The starting design is a 91-residue minibinder, modelled with its third and fourth helices lying against a helical face of gas vesicle protein K.

Target sequence: MPLEIDADNLKHGLLGLVIALLEIIKDALKLQALARMDDGSLEENEIERLGRAMLDLDRAIEEMKLEQGVTESVKSVRDGLDRIVDDVVDRILNPRRWEEELD

Starting design: SSFTEEFIEILEEIVEIDDDDEDEEEERLFEELLKLERKYGLSRRQRYAFTLLFEAVAIAKKLFGDEKTIEKFLAIAIELAELAAEFLGVQ

A model of the two together, with the target as the first chain:
Amino acid sequence: MPLEIDADNLKHGLLGLVIALLEIIKDALKLQALARMDDGSLEENEIERLGRAMLDLDRAIEEMKLEQGVTESVKSVRDGLDRIVDDVVDRILNPRRWEEELD
Amino acid sequence: SSFTEEFIEILEEIVEIDDDDEDEEEERLFEELLKLERKYGLSRRQRYAFTLLFEAVAIAKKLFGDEKTIEKFLAIAIELAELAAEFLGVQ
Repeated sequence: MPLEIDADNLKHGLLGLVIALLEIIKDALKLQALARMDDGSLEENEIERLGRAMLDLDRAIEEMKLEQGVTESVKSVRDGLDRIVDDVVDRILNPRRWEEELD
Repeated sequence: SSFTEEFIEILEEIVEIDDDDEDEEEERLFEELLKLERKYGLSRRQRYAFTLLFEAVAIAKKLFGDEKTIEKFLAIAIELAELAAEFLGVQ
């Protein structure tokens, strides 16, 4: 059963992957914004705009998942890529670690 | 103009690529992204974020069969690019 692949299943899998990438980027940016709120480097208007942008993104991403029928595929990608998700988030939030390795 | 405005223009050009020369046009646009990143002096973390967005849109363009769906995906990517610029410190 899980080894049967046709064009529609492949398309849904790849759509799930690219939508999961968008969610991972969104989550990483949310964590960055929360860190800046904790250290006081965001003004109140920036916090309010961030909140509205995150709500709008969540709505748009959920609508896309439903329209394309890929909600479960996105969940599977994120569950199956837990270590890769953590690595992407770490690279966005922790740039000195990998930049120091390059020169 | 800003890095973010020019980056969004690149994403919009990806969506407009004709089917019969997609690979060549994607390569050209990726080289334009690299030039843009050097022009604005982006760090590696900043480049990584925008490279991921570029690749996500390029893949989605190839996968989605209708213009409305591609436009919705592009709108999400544009919003993420604006947030990335703000929170990763890009002008």

On helix 3, binder L52, L53, I59 and L63 meet target I25, V18, L14 and L15, and F64 in the next loop reaches target L15, M64 and Q68. On helix 4, binder F73, I76, L80, L83 and F87 follow a largely nonpolar strip from target L22 to L50, while binder K72 forms a salt bridge with target E67.

Every structure and binding outcome here comes from computation, not from experiment. Each round changes the binder and compares it with the template, the best design so far.

## Round 1: positions 76 and 83

What happens with I to P at position 76 and L to G at position 83?

Result: The pair is predicted to diminish binding, and no reliable pose emerges. In the template, binder I76 rests on target L22, A60 and I61, and binder L83 on target A53. Proline and glycine both tend to destabilize helices, so helix 4 may suffer along with its contacts. The template stays.

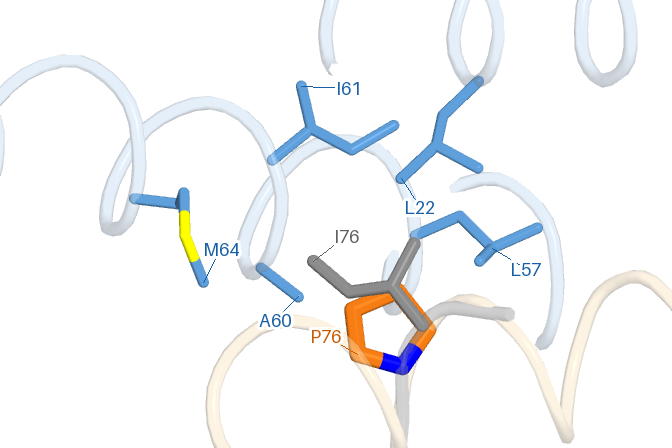
I to P at position 76, laid onto the earlier pose near target L22, A60 and I61, with the old side chain gray, the new one orange and target residues blue. Each close-up shows one of several predicted models, with close polar atoms joined by dashes; the text follows the consensus of the predictions, so the two can differ.

## Round 2: position 87

How does F to I at position 87, late in helix 4, fare?

Result: Predicted affinity increases, and this becomes the template. The phenylalanine touches target A33, R36, L42 and L50. Isoleucine keeps A33 and L50 and trades the others for L29 and Q32, suggesting that a compact, branched side chain fits closer to that target helix.

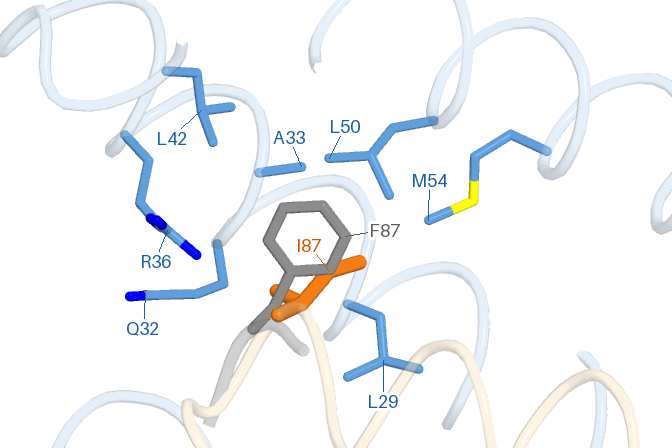
F to I at position 87, with target L29, Q32, A33, R36, L42 and L50.

## Round 3: positions 76 and 86

What follows from I to Q at position 76 and E to V at position 86?

Result: The variant is predicted to bind far worse, has no trustworthy pose and is dropped. Glutamine brings a polar amide to a nonpolar site, while valine cannot keep the salt bridge from binder E86 to target R49. Either could be responsible.

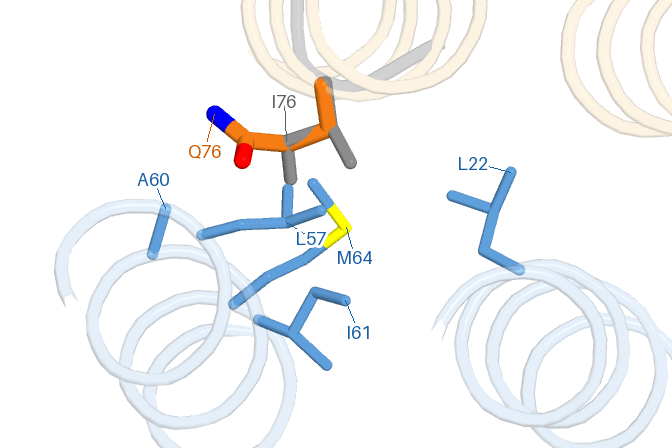
I to Q at position 76, with target L22, A60, I61 and M64.

## Round 4: positions 64 and 86

What about F to L at position 64 and E to M at position 86?

Result: Together they are predicted to boost binding greatly, and both are kept. Binder L64 touches target L15 and Q68, as phenylalanine did. Binder M86 gives up the salt bridge but retains the backbone hydrogen bond to target R36 and lies against target E46, R49 and L50. Its flexible chain plausibly suits the leucine and the carbon stems of the charged residues, though the gain belongs to the pair.

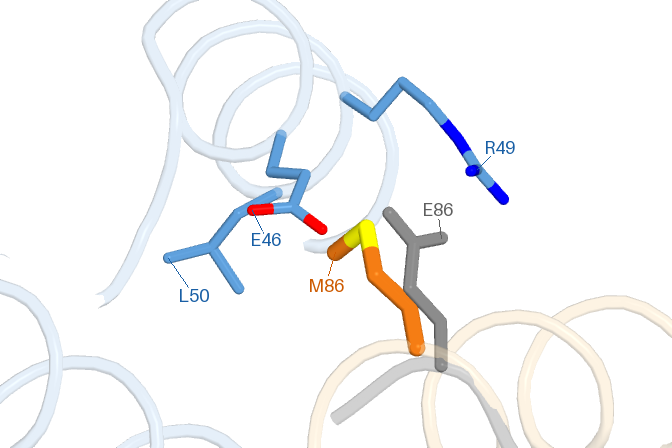
E to M at position 86, with target E46, R49 and L50.

## Round 5: position 83

What does L to F at position 83 do?

Result: It is predicted to be harmful, so leucine stays. Both side chains touch target L29 and L50, but the ring leaves A53 for M54 and L57, and binder M86 loses target E46. A rigid ring may be awkward in this part of the strip.

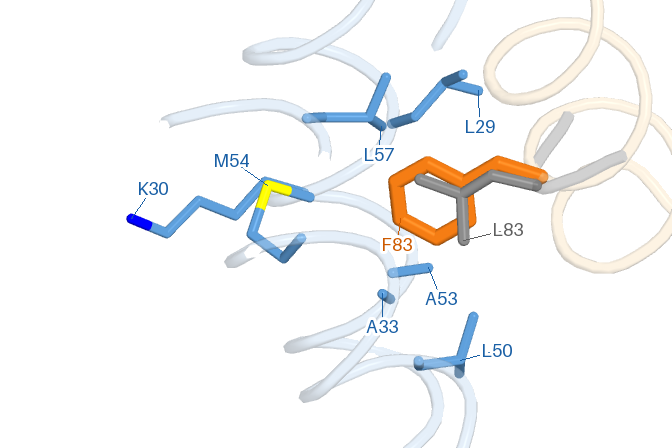
L to F at position 83, with target L29, L50, A53, M54 and L57.

## Round 6: positions 56 and 69

How do A to L at position 56 and T to S at position 69 play out?

Result: The design is predicted to bind better and becomes the template. On helix 3, alanine only grazes target V18 and L22, whereas leucine settles against both and L21, apparently filling spare nonpolar space. On helix 4, serine exchanges threonine's contact with target M64 for a hydrogen bond to Q68. Either change could contribute.

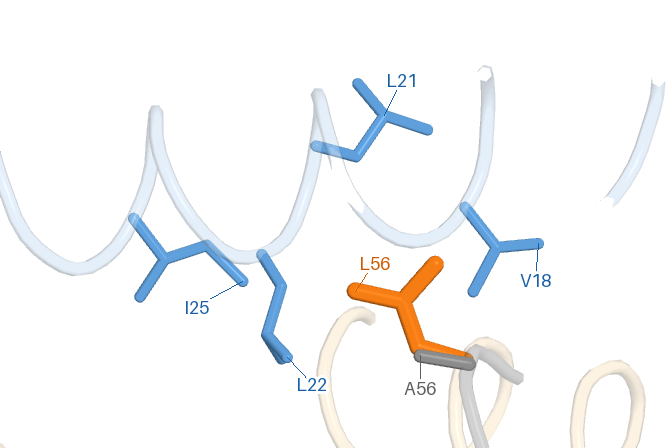
A to L at position 56, with target V18, L21 and L22.

## Round 7: positions 79 and 83

What comes of E to T at position 79 and L to W at position 83?

Result: Predicted affinity decreases sharply, and neither is kept. Threonine removes a negative charge near target D56 but loses contact with A53. Tryptophan keeps leucine's partners and adds target K26 and L57. Touching more need not mean fitting better: as in round 5, a ring may crowd this site, although threonine could share the blame.

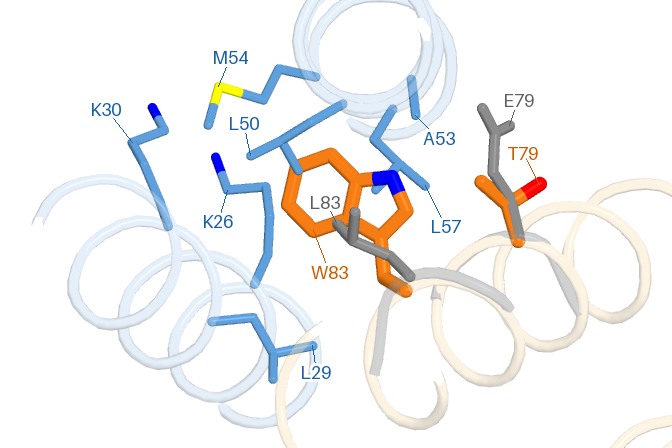
L to W at position 83 and E to T at position 79, with target K26, L29, L50, A53 and L57.

## Round 8: position 89

How does G to K at position 89, just beyond helix 4, turn out?

Result: It is predicted to be harmless but no help, leaving the template unchanged. Lysine lies against target R36, which glycine only brushes. Both side chains are positive, which may offset the added contact.

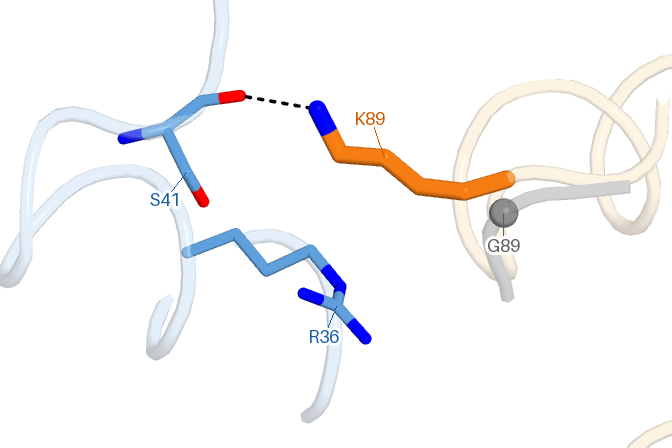
G to K at position 89, with target R36 and S41.

## Round 9: position 76

What is the effect of Y in place of I, that is, I to Y at position 76?

Result: This is predicted to diminish binding, and isoleucine remains. Tyrosine adds target L57 and M64 to L22, A60 and I61, while binder L83 loses target L29. The stiff ring or its polar hydroxyl may suit this nonpolar hollow poorly.

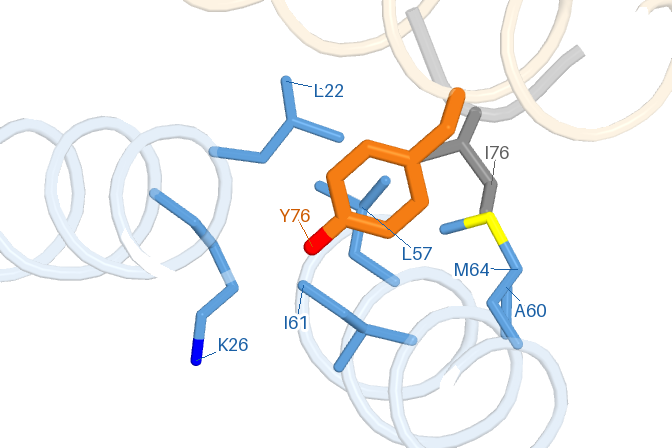
I to Y at position 76, with target L22, L57, A60, I61 and M64.

## Round 10: positions 63 and 69

Where do L to W at position 63 and S to I at position 69 lead?

Result: The pair is predicted to be very harmful and is discarded. At the end of helix 3, leucine touches target K11, L14 and L15, but tryptophan reaches only L14. Isoleucine meets target L15 and Q68, yet lacks serine's hydrogen-bonding hydroxyl. Binder L64 also loses target Q68, suggesting a poorer fit around the loop.

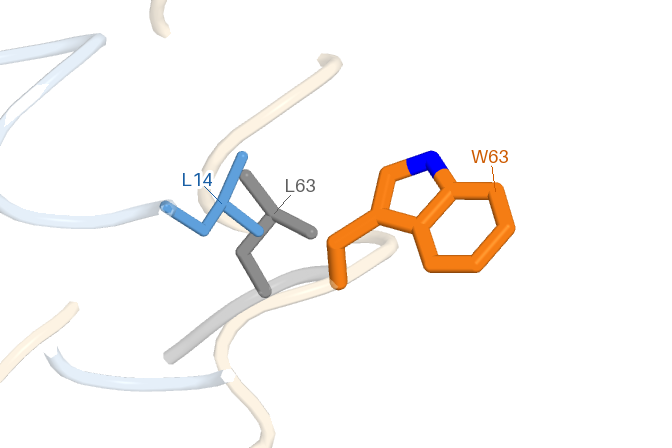
L to W at position 63 beside target L14, with the old binder laid onto the new pose.

## Round 11: positions 44 and 76

What happens with R to L at position 44 and I to G at position 76?

Result: The variant is predicted to bind much worse, with no dependable pose, so the template stands. Binder R44, on helix 3, had touched target W98. Glycine leaves nothing to fill the hollow by target L22, A60 and I61 and may loosen helix 4, a plausible but unisolated cause.

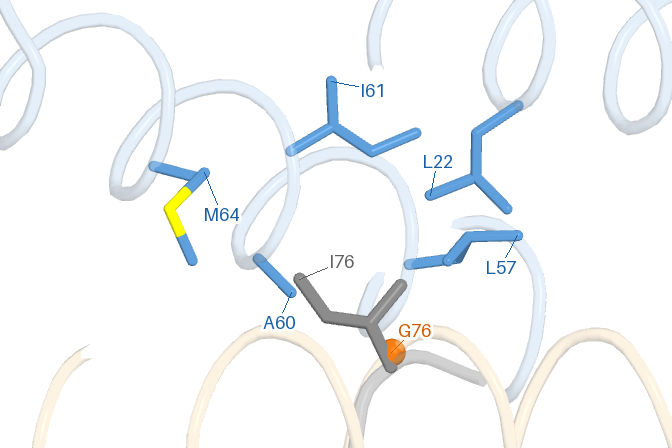
I to G at position 76, with target L22, A60 and I61.

## Round 12: positions 60 and 64

How do A to V at position 60 and L to F at position 64 fare?

Result: Predicted affinity decreases steeply, and both are rejected. The local contacts do not explain it: valine skims target V18 as alanine did, and phenylalanine keeps target L15 and Q68. The pose shifts, however, and binder E79 and L83 lose target L57 and L29, respectively. Added bulk near the loop may alter how the binder sits.

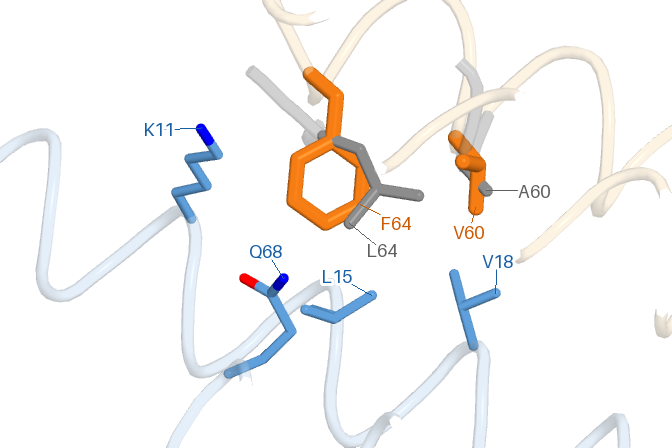
L to F at position 64 and A to V at position 60, with target L15, V18 and Q68.

## Round 13: positions 53, 63 and 86

What about L to V at position 53, L to Y at position 63 and M to H at position 86?

Result: These are predicted to diminish binding greatly, and none is kept. The shorter valine on helix 3 scarcely reaches target I25, and tyrosine loses target K11. Histidine gains a hydrogen bond to target E46 but leaves R49, while binder L83 loses target L29 and L50. The lost packing may outweigh the new bond.

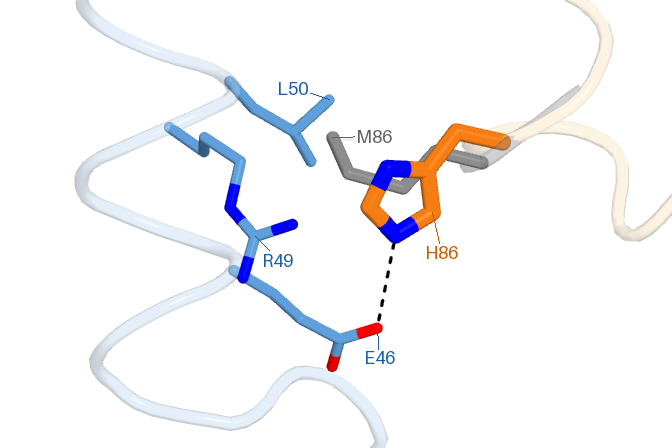
M to H at position 86, with target E46, R49 and L50.

## Round 14: positions 64 and 87

What follows from L to S at position 64 and I to L at position 87?

Result: The design is predicted to bind worse and is set aside. Small, polar serine loses target Q68 and hardly meets L15. Leucine at 87 keeps target A33, adds L29 and gains a backbone hydrogen bond to Q32. Weaker loop packing is a possible cause, though binder I76 and L83 also lose contacts.

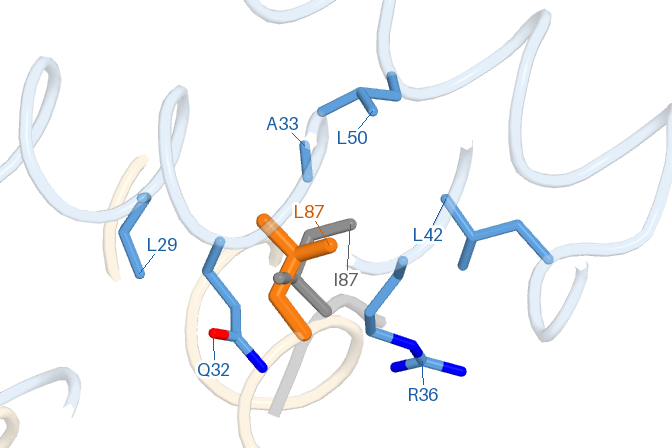
I to L at position 87, with target L29, Q32, A33 and R36.

## Round 15: positions 72, 79 and 80

How do K to E at position 72, E to Y at position 79 and L to M at position 80 turn out?

Result: The combination is predicted to be strongly harmful, and the template holds. Along helix 4, tyrosine packs against target D56 where glutamate faced a like charge, and methionine adds target I25. Glutamate at 72, however, turns the salt bridge with target E67 into a likely repulsion, making it the clearest suspect.

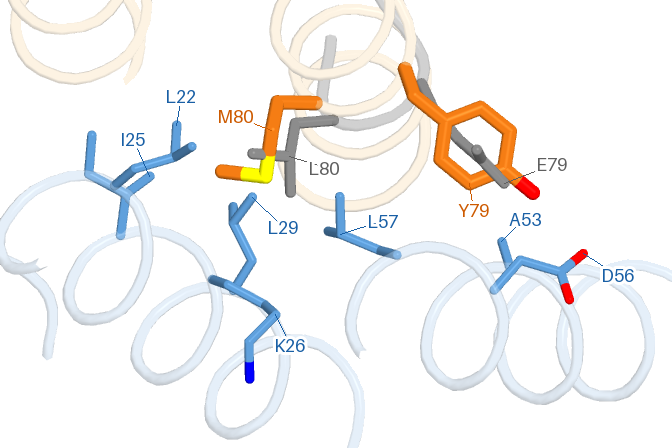
L to M at position 80 and E to Y at position 79, with target L22, I25, K26, D56 and L57.

## Round 16: position 72

What does K to V at position 72 do?

Result: Predicted affinity decreases, so lysine stays. Valine touches target M64 but cannot pair with E67. Together with round 15, this suggests that the positive charge matters here.

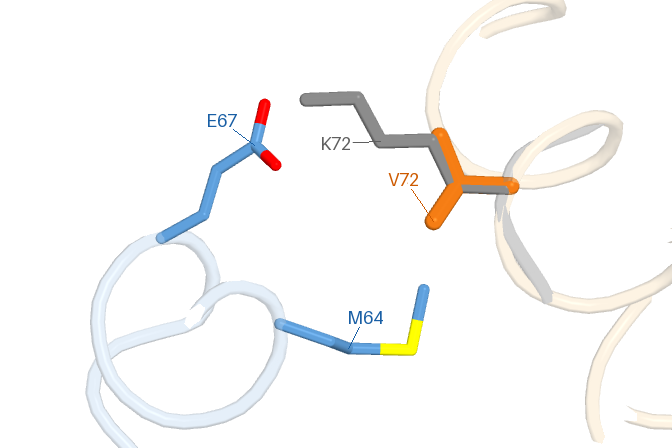
K to V at position 72, with target M64 and E67.

## Round 17: positions 55, 76 and 89

What comes of E to L at position 55, I to M at position 76 and G to K at position 89?

Result: The trio is predicted to be helpful, and all are kept. Neither side chain at 55, on helix 3, steadily touches the target. Lysine meets the like-charged target R36 and made little difference alone in round 8. Methionine adds target L57 and M64, as tyrosine did, but is flexible and has no hydroxyl, which may let it fit better. Binder E82 also gains a salt bridge to target R49, so no single change can claim the credit.

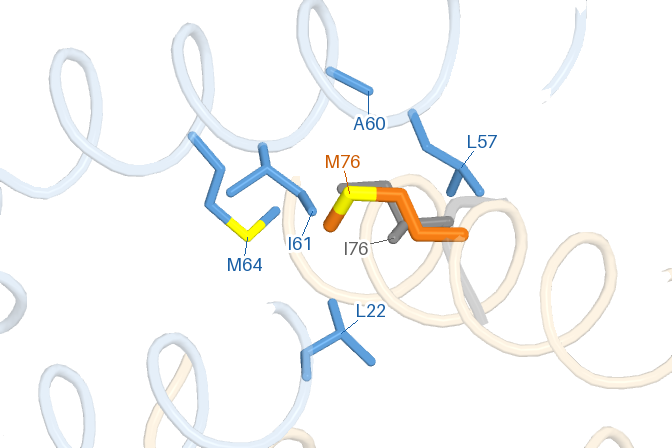
I to M at position 76, with target L22, L57, A60, I61 and M64.

## What the target wants

The round 17 design is the best overall, with a confidently modelled interface, and is predicted to bind far better than the start.

Final design: SSFTEEFIEILEEIVEIDDDDEDEEEERLFEELLKLERKYGLSRRQRYAFTLLFLLVAIAKKLLGDEKSIEKFLAMAIELAELAAMILKVQ

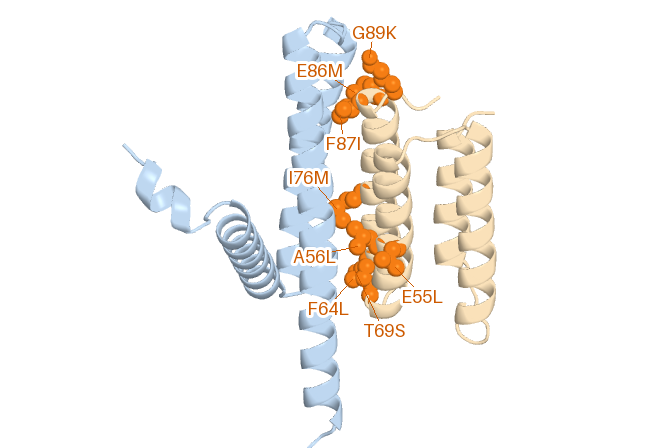
The final complex, with the target pale blue, the binder pale orange and side chains that differ from the start as orange spheres.

The predictions favor medium-sized nonpolar side chains along the binder's two interface helices. Leucines at 52, 53, 56, 63 and 64 cover the target from L14 to I25. Binder F73, M76 and L80 surround target L22, with M76 extending to L57, A60, I61 and M64. Leucine at 83, methionine at 86 and isoleucine at 87 continue toward target A53, E46 and A33. At the edge, the favored designs keep lysine at 72, facing target E63 and E67, and serine at 69, hydrogen bonded to target Q68.

The predictions argue against aromatic rings at binder positions 76 and 83, and against losing the positive charge at 72. Less certainly, since these changes come in combinations, they disfavor rings at 63 and 64, serine at 64, glutamine at 76, and proline or glycine within helix 4.